Target, a DUF3168 domain-containing protein from Rothia terrae: MNPTEFVQTVLSQAIDVPVHSQVPLQVPDTFLLHTMTANRPVANGPVTASMDTSFAISVISPSNAKAFAIAQKVTEIFEDIYEQGKEVGSSGLAYFSAEMLPLKQPNVSAVTEKLSHQYNAQYRLIIT

Starting design, a 66-residue minibinder: SPPPTPMQRKLIKSFRVRAKRLEAKETWSADDLDRVRRIINVAKAEAGDPALVARLEAIERRIEAQ

Here is the predicted structure of the unmutated complex.
């Protein structure tokens, strides 16, 4: 499966909030956004190339505790797949690394005056 | 030969887990053959561990011979 489908499948099956690859027209209160920021074939052969990818993953919620818990769960999900050698359809995860990015102050919406907490991380994934 | 990099160590660990799982099976699917071939290609290119490559290639041959 392609890298975006891999991330979408893995996270949407394990996380009970909406998971998106693009900002939706109707924005949920709590959701996860993933964006592929790099994609490189790792090897050539008689089969489809494996991919060395990078993803920016953001968790957004009016609840700071919920946003943080989901952000931690994303790392745990990828770590479990990597450590256990789990199969995701025809694909697997040969390598991952995660870097939690510095927090930005919550934004207050000019329309609703609601705060949204956002946790950002960069993931490197070698998907076989 | 130089010691493995952190990335190589993680790849080797991952591929050892997958090799063990494949070796424990009695029968293999077409998906298993595709997976081991993908893993071999990455291991040859990135892992720097000839013994691991040889182990994975032995698994490939067993699957092909079933």
């Amino acid at each position: 499966m392609n890298p975006t489908e891999f991330v979408q499948t893995v996270l949407s099956q394990a996380i009970d909030v909406p998971v998106h690859s693009q900002v939706p027209l109707q924005v949920p209160d709590t959701f996860l956004l993933h964006t592929m920021t790099a994609n490189r074939p790792v090897a050539n052969g008689p089969v489809t190339a494996s991919m060395d990818t990078s993803f920016a993953i953001s968790v957004i919620s009016p609840s700071n505790a919920k946003a943080f818990a989901i952000a931690q769960k994303v790392t745990e999900i990828f770590e479990d797949i990597y450590e256990q050698g789990k199969e995701v359809g025809s694909s697997g995860l040969a390598y991952f690394s995660a870097e939690m990015l510095p927090l930005k102050q919550p934004n207050v919406s000019a329309v609703t005056e609601k705060l949204s907490h956002q946790y950002n991380a960069q993931y490197r994934l070698i998907i076989t | 030969s130089p010691p493995p990099t952190p990335m190589q160590r993680k790849l080797i660990k991952s591929f050892r887990v997958r090799a063990k799982r494949l070796e424990a099976k009695e029968t293999w699917s077409a998906d298993d053959l595709d997976r081991v071939r993908r893993i071999i290609n990455v291991a040859k290119a990135e892992a720097g561990d000839p013994a691991l490559v040889a182990r994975l290639e032995a698994i490939e041959r067993r699957i092909e011979a079933q």

The binder's first helix lies against target Tyr82, Glu83, Gly85, Ala94 and Tyr95. Its second helix reaches target Val42, Thr48, Glu87 and Thr128. Replaced residues always belong to the binder, and their contact partners to the target. Each design is made from, and compared with, the baseline, the best design so far. All structures and binding effects here are computed, not measured.

## Design 1: M7F

Met7, in the first helix, packs against target Tyr95. Given M7F, the binder is expected to bind much as before, and the baseline stands. Phe7 also reaches Arg124 and Ile126, but binder Arg18 loses hydrogen bonds to Leu93 and Thr128, which may offset the gain.

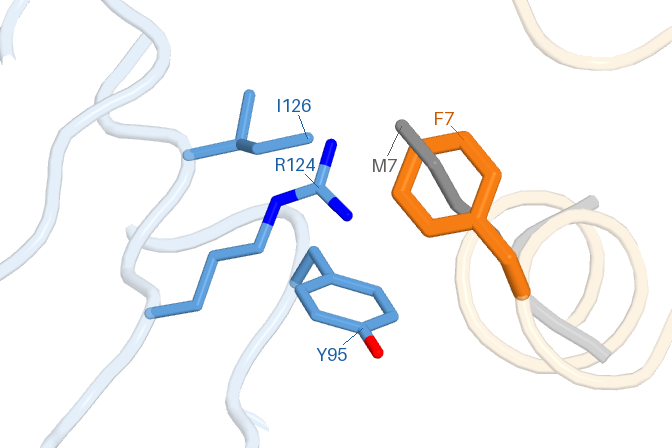
M7F beside target Tyr95, Arg124 and Ile126, with the old side chain gray, the new one orange and target residues blue. These views use one predicted model apiece and draw its polar contacts as dashes; the discussion ignores those that don't recur across predictions.

## Design 2: M7Q, L11F

Met7 and Leu11 rest on target Tyr95 and Ala94, respectively. Predicted binding is greatly diminished by M7Q with L11F, and the pair is dropped. No reliable pose emerges, so added polarity at 7 and added bulk at 11 remain untested explanations.

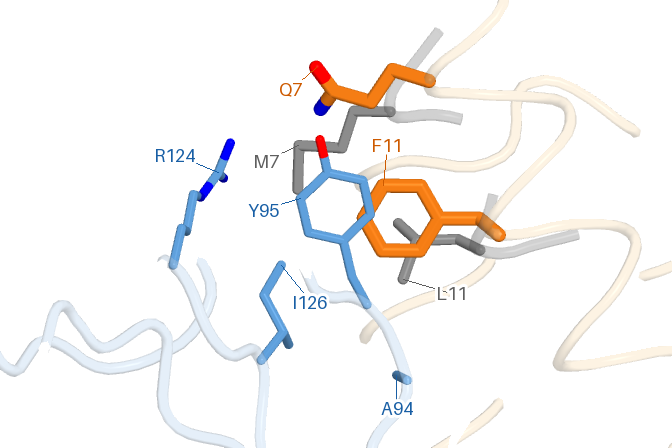
M7Q and L11F near target Ala94, Tyr95, Arg124 and Ile126.

## Design 3: S14G, E46Y

Ser14 packs against target Tyr82 and Ala94, while Glu46, in the second helix, meets Val42. Carrying S14G and E46Y, the binder is predicted to be stronger, and it becomes the baseline. Gly14 only grazes Tyr82, whereas Tyr46 covers Val42, Asp52 and Ile126 and hydrogen-bonds to Asp52. A ring with a hydroxyl plausibly suits this partly polar patch, although neither replacement is isolated.

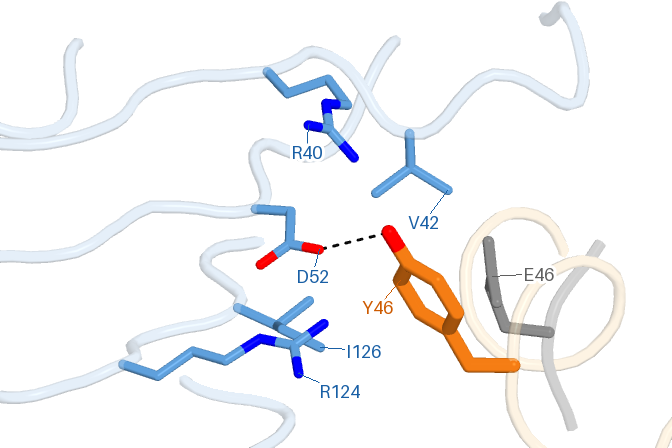
E46Y near target Arg40, Val42, Asp52 and Ile126.

## Design 4: R38L

Arg38, in the second helix, lies against target Thr48 and Thr128 and makes a backbone hydrogen bond to Ser50. Our model estimates that R38L weakens binding, so Arg38 stays. Leu38 touches Ala49 and Thr128 but lacks the Thr48 and Ser50 contacts. A branched, nonpolar side chain may fit poorly among these hydroxyl-bearing residues.

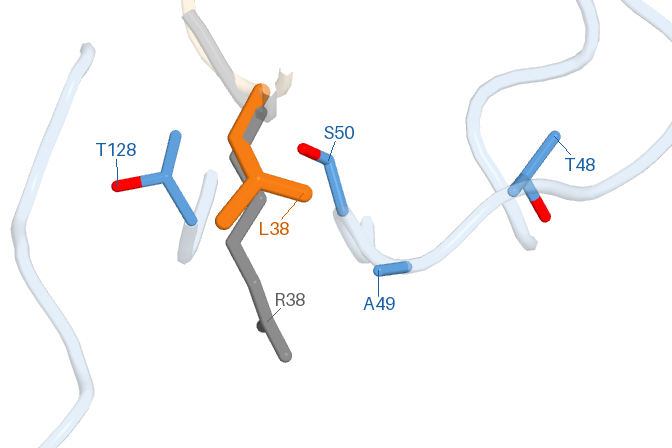
R38L among target Thr48, Ala49, Ser50 and Thr128.

## Design 5: R38S

The same arginine, bordering target Thr48, Ser50 and Thr128, becomes serine. The predicted verdict on R38S is a poorer binder, and it is set aside. Ser38 hydrogen-bonds to Ser50 and touches Thr128, so polarity alone seems insufficient. Arginine's length or charge may matter.

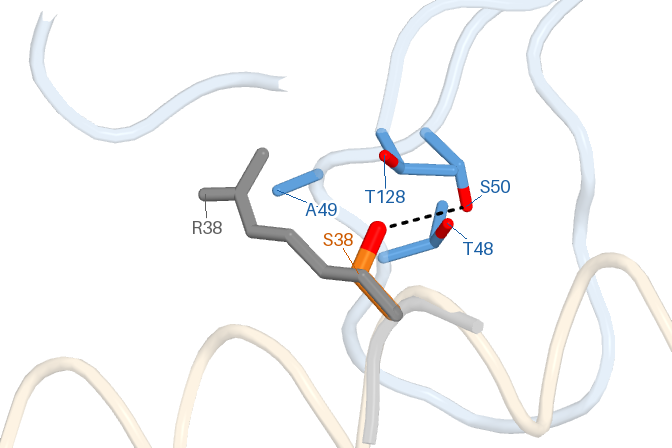
R38S among target Thr48, Ala49, Ser50 and Thr128.

## Design 6: M7K, K10V

Met7 now contacts target Tyr95 and Arg124. Lys10, one turn along, packs against Tyr82, Tyr95 and Phe96, forms a salt bridge with Glu79 and hydrogen-bonds to the Phe96 backbone. With M7K and K10V in place, computed binding is far weaker, and both are discarded. Lys7 brings positive charge near Arg124, while Val10 loses Glu79 and Phe96. Either could be costly.

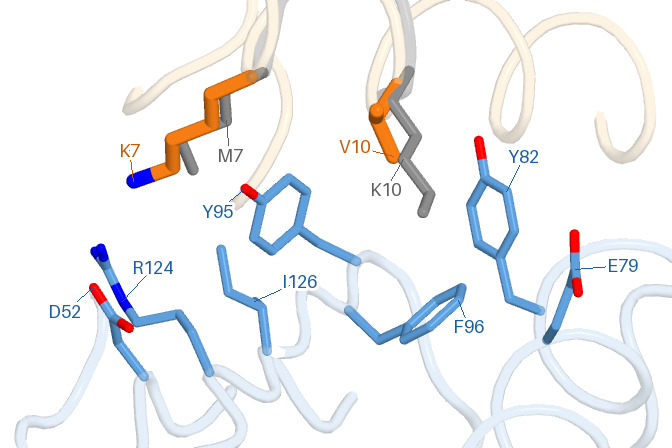
M7K and K10V near target Glu79, Tyr82, Tyr95, Phe96 and Arg124.

## Design 7: L11I, R21F

Leu11 contacts target Ala94 and Tyr95, and Arg21, further along the first helix, hydrogen-bonds to the Gln84 backbone. Given L11I and R21F, the binder is predicted to bind less well, so the baseline stands. Ile11 retains only Tyr95, and Phe21, which has no side-chain donor, finds no lasting partner. Both losses may contribute.

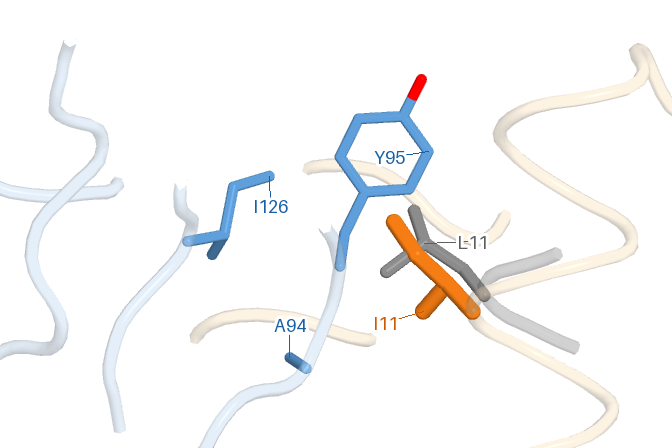
L11I beside target Ala94, Tyr95 and Ile126.

## Design 8: K10Y, R38Q, Y46M

Lys10 spans target Glu79, Tyr82, Tyr95 and Phe96; Arg38 meets Thr48, Ser50 and Thr128; and Tyr46 covers Val42, Asp52 and Ile126. Together, K10Y, R38Q and Y46M sharply diminish predicted binding, and none is kept. The pose is too uncertain for contacts to explain the loss.

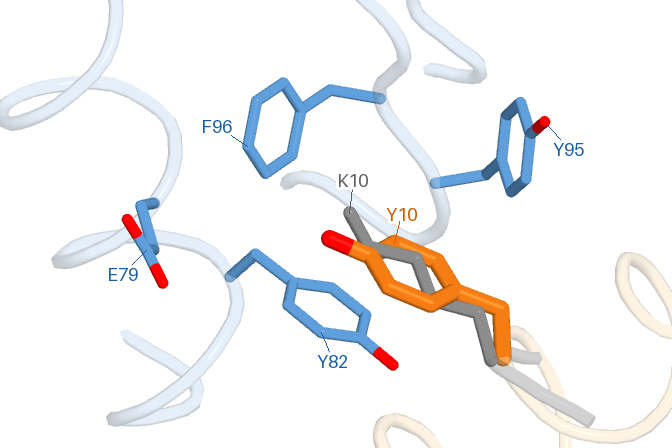
K10Y near target Glu79, Tyr82, Tyr95 and Phe96.

## Design 9: K10W

Lys10, with its bonds to target Glu79 and the Phe96 backbone, is replaced alone. Carrying K10W, the binder is expected to be far weaker, so lysine stays. Trp10 still packs against Tyr82, Tyr95 and Phe96 but makes neither of those bonds. Packing apparently cannot substitute for lysine's charged tip.

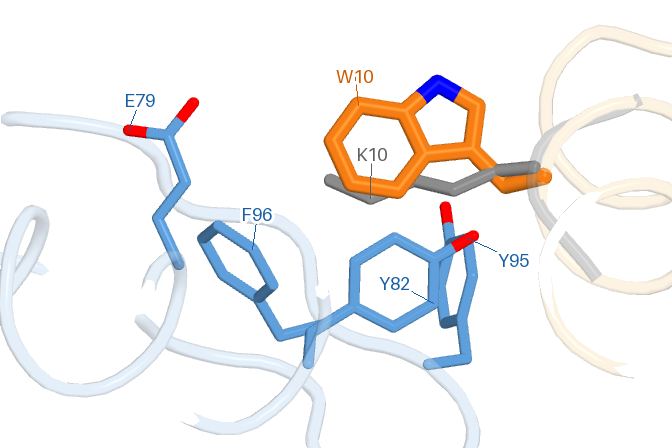
K10W near target Glu79, Tyr82, Tyr95 and Phe96.

## Design 10: M7F, A19L, I39L

Met7 touches target Tyr95 and Arg124, while Ala19 and Ile39 have no stable target partner. Our model estimates that M7F, A19L and I39L together boost binding, and all three enter the baseline. Phe7 adds Ile126, Leu39 brushes Thr128, and Leu19 remains off the interface. The leucines might improve the binder's own helices, but credit cannot be assigned, and M7F alone was neutral on the starting design.

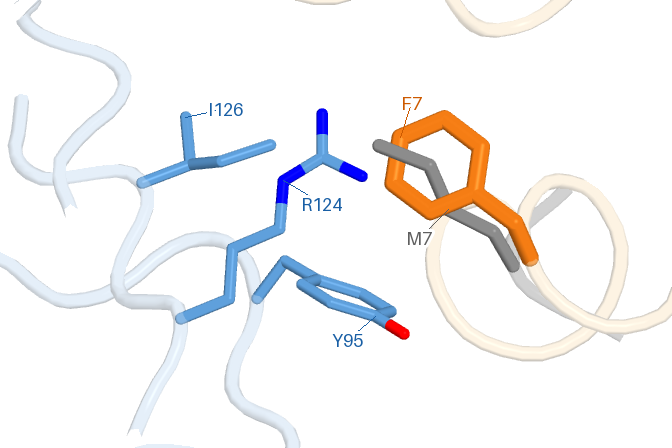
M7F beside target Tyr95, Arg124 and Ile126.

## Design 11: F7H, Y46E

Phe7 lies against target Tyr95, Arg124 and Ile126, and Tyr46 against Val42, Asp52 and Ile126. The prediction for F7H with Y46E is a much poorer binder, and the pair is dropped. His7 contacts only Tyr95, now with a hydrogen bond. Glu46 forms a salt bridge with Arg40 but sits near the like-charged Asp52. Both positions lose Ile126, suggesting a cost in nonpolar packing.

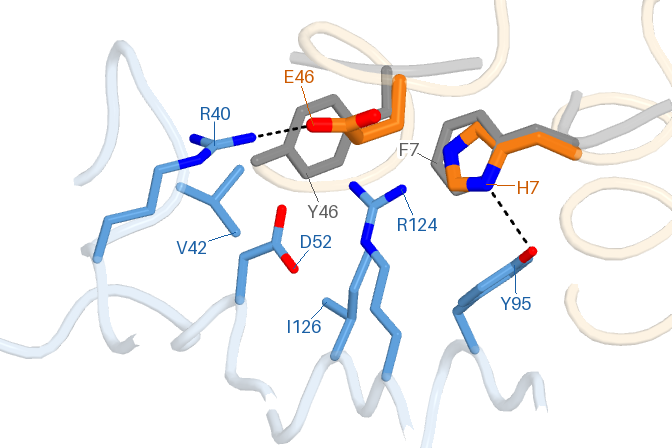
F7H and Y46E near target Arg40, Asp52, Tyr95 and Ile126.

## Design 12: R21Q

Arg21 hydrogen-bonds to the target backbone at Gln84 and Gly85. With R21Q in place, expected binding is about the same, and the baseline is retained. Gln21 keeps the Gln84 bond and rests on Gly85, so positive charge appears unnecessary here.

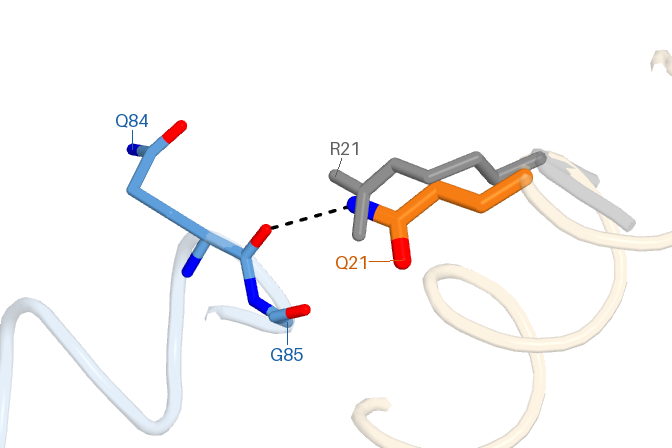
R21Q beside target Gln84 and Gly85.

## Design 13: F15L

Phe15, in the first helix, no longer holds a steady target contact. Given F15L, the binder is predicted to bind better, and this becomes the baseline. Leu15 only skims Ala94, while binder Arg21 and Leu39 gain packing against Gly85 and Thr128. The smaller side chain may let the helices settle closer, although its own contact explains little.

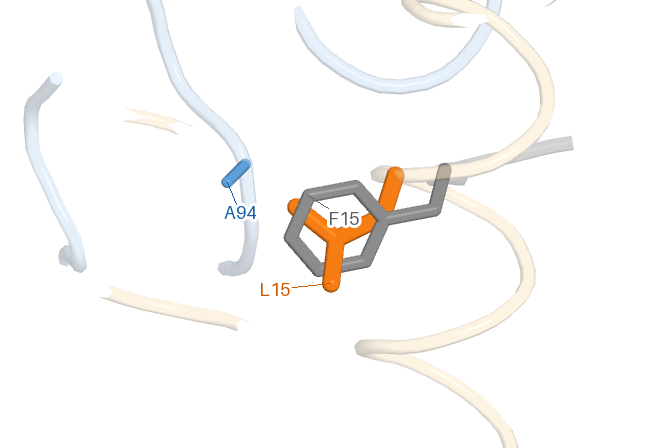
F15L beside target Ala94.

## Design 14: R38K, A45G

Arg38 contacts target Thr48, Ser50 and Thr128, and Ala45 lightly touches Val42. Predicted binding is essentially unaffected by R38K with A45G, and neither is adopted. Lys38 keeps the Ser50 backbone bond and Thr128 packing, while Gly45 grazes the loop from Val42 to Asn44. Unlike leucine and serine, lysine preserves length and positive charge at 38, which may explain its tolerance.

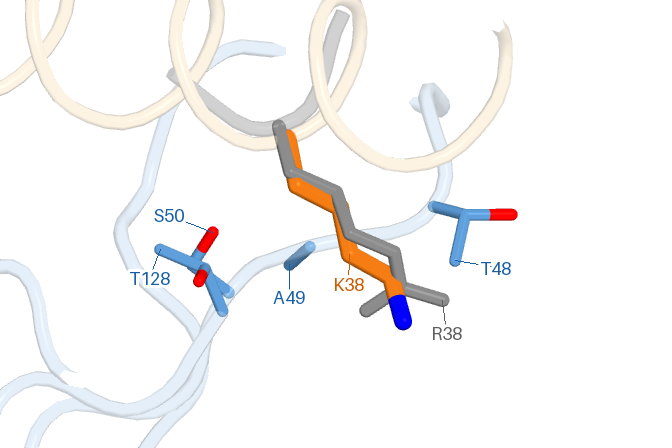
R38K among target Thr48, Ala49, Ser50 and Thr128.

## Design 15: R21K, Y46E

Arg21 bonds to the backbone of target Gln84 and Gly85. Tyr46 now hydrogen-bonds to Arg40 and Asp52 and packs against Val42 and Ile126. Carrying R21K and Y46E, the binder is modelled as comparable to the baseline, which stands. Lys21 reproduces arginine's contacts, and Glu46 again pairs with Arg40 near Asp52. Tyr46 thus seems dispensable here, hinting that His7 contributed to the loss in design 11, though the backgrounds differ.

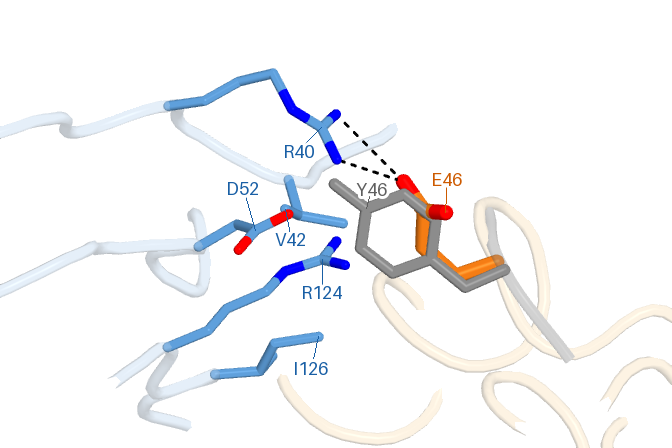
Y46E near target Arg40, Val42, Asp52 and Ile126.

## Design 16: R21H, N41Y

Arg21 engages target Gln84 and Gly85, while Asn41, in the second helix, touches Val42 and hydrogen-bonds to its backbone. Our model estimates little change in binding from R21H with N41Y, and neither is kept. His21 rests on Gly85, and Tyr41 on Val42 and Ala43. The lost hydrogen bonds are perhaps minor, or offset by packing.

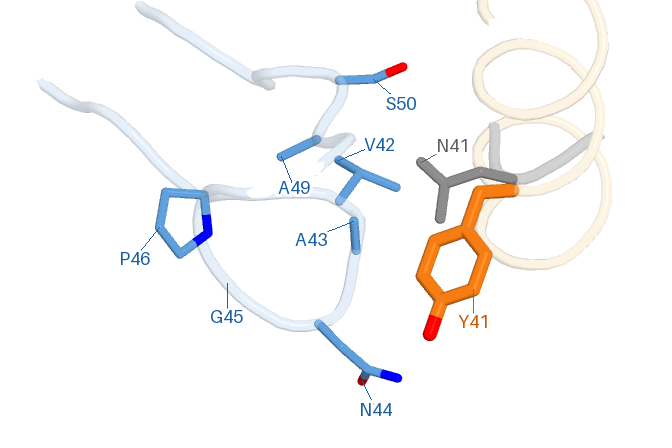
N41Y near target Val42, Ala43 and Asn44.

## Design 17: F7W, L11N, A45L

Phe7 contacts target Tyr95, Arg124 and Ile126, Leu11 rests on Ala94 and Tyr95, and Ala45 grazes Val42. The prediction for F7W, L11N and A45L is a far weaker binder, so all are discarded. Trp7 keeps the same partners and Leu45 packs against Val42, but Asn11 loses Ala94. A polar residue on this nonpolar patch is a plausible cause, though not an isolated one.

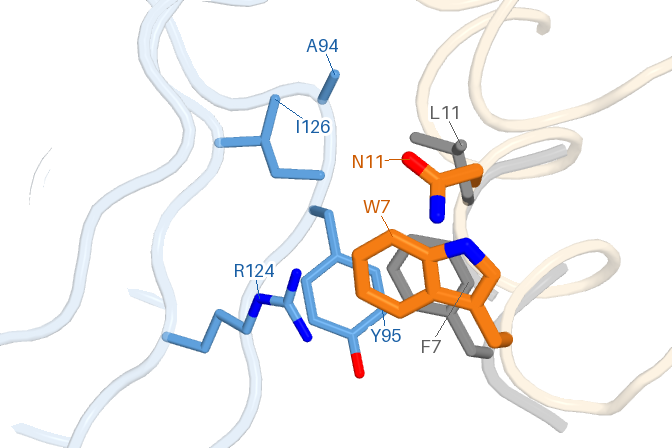
F7W and L11N near target Ala94, Tyr95, Arg124 and Ile126.

## Overall best design

Design 13 ranks best, with a confidently modelled interface and predicted binding far better than at the start. It carries M7F, S14G, F15L, A19L, I39L and E46Y.

Final sequence: SPPPTPFQRKLIKGLRVRLKRLEAKETWSADDLDRVRRLINVAKAYAGDPALVARLEAIERRIEAQ

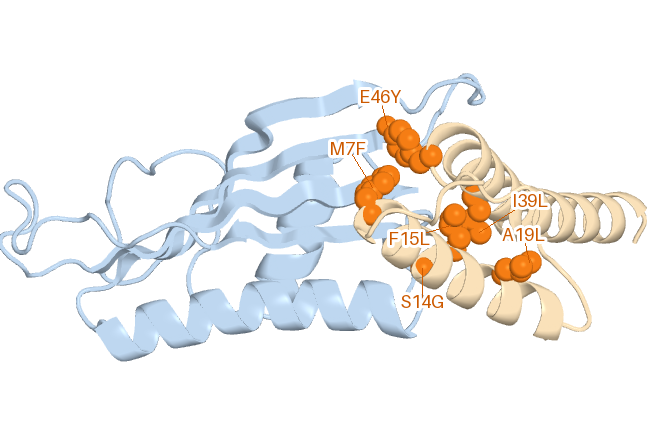
The final complex, with the target pale blue, the binder pale orange and side chains that differ from the start as orange spheres.

## What the target wants

On the binder's first helix, the predictions favor lysine at 10, lying across target Tyr82 and Tyr95 and bonding to the Phe96 backbone. They also favor nonpolar residues over target Ala94, Tyr95 and Ile126, with phenylalanine or methionine at 7 and leucine at 11. Leucine is preferred to phenylalanine at 15, while position 21 accepts several polar side chains.

On the second helix, they favor a long, positively charged residue at 38, beside target Ser50 and Thr128. Tyr46 fits the patch around target Arg40, Val42, Asp52 and Ile126, although glutamate can be tolerated. Binder Lys13 and Arg35 form salt bridges with target Glu83 and Glu87, and binder Arg18 bonds to the target backbone, but none of these three is varied.

The clearest choices to avoid are tryptophan at 10 and leucine or serine at 38. Polar residues at 7 and departures from Leu11 also consistently accompany weaker predicted binding, though only in combination with other replacements.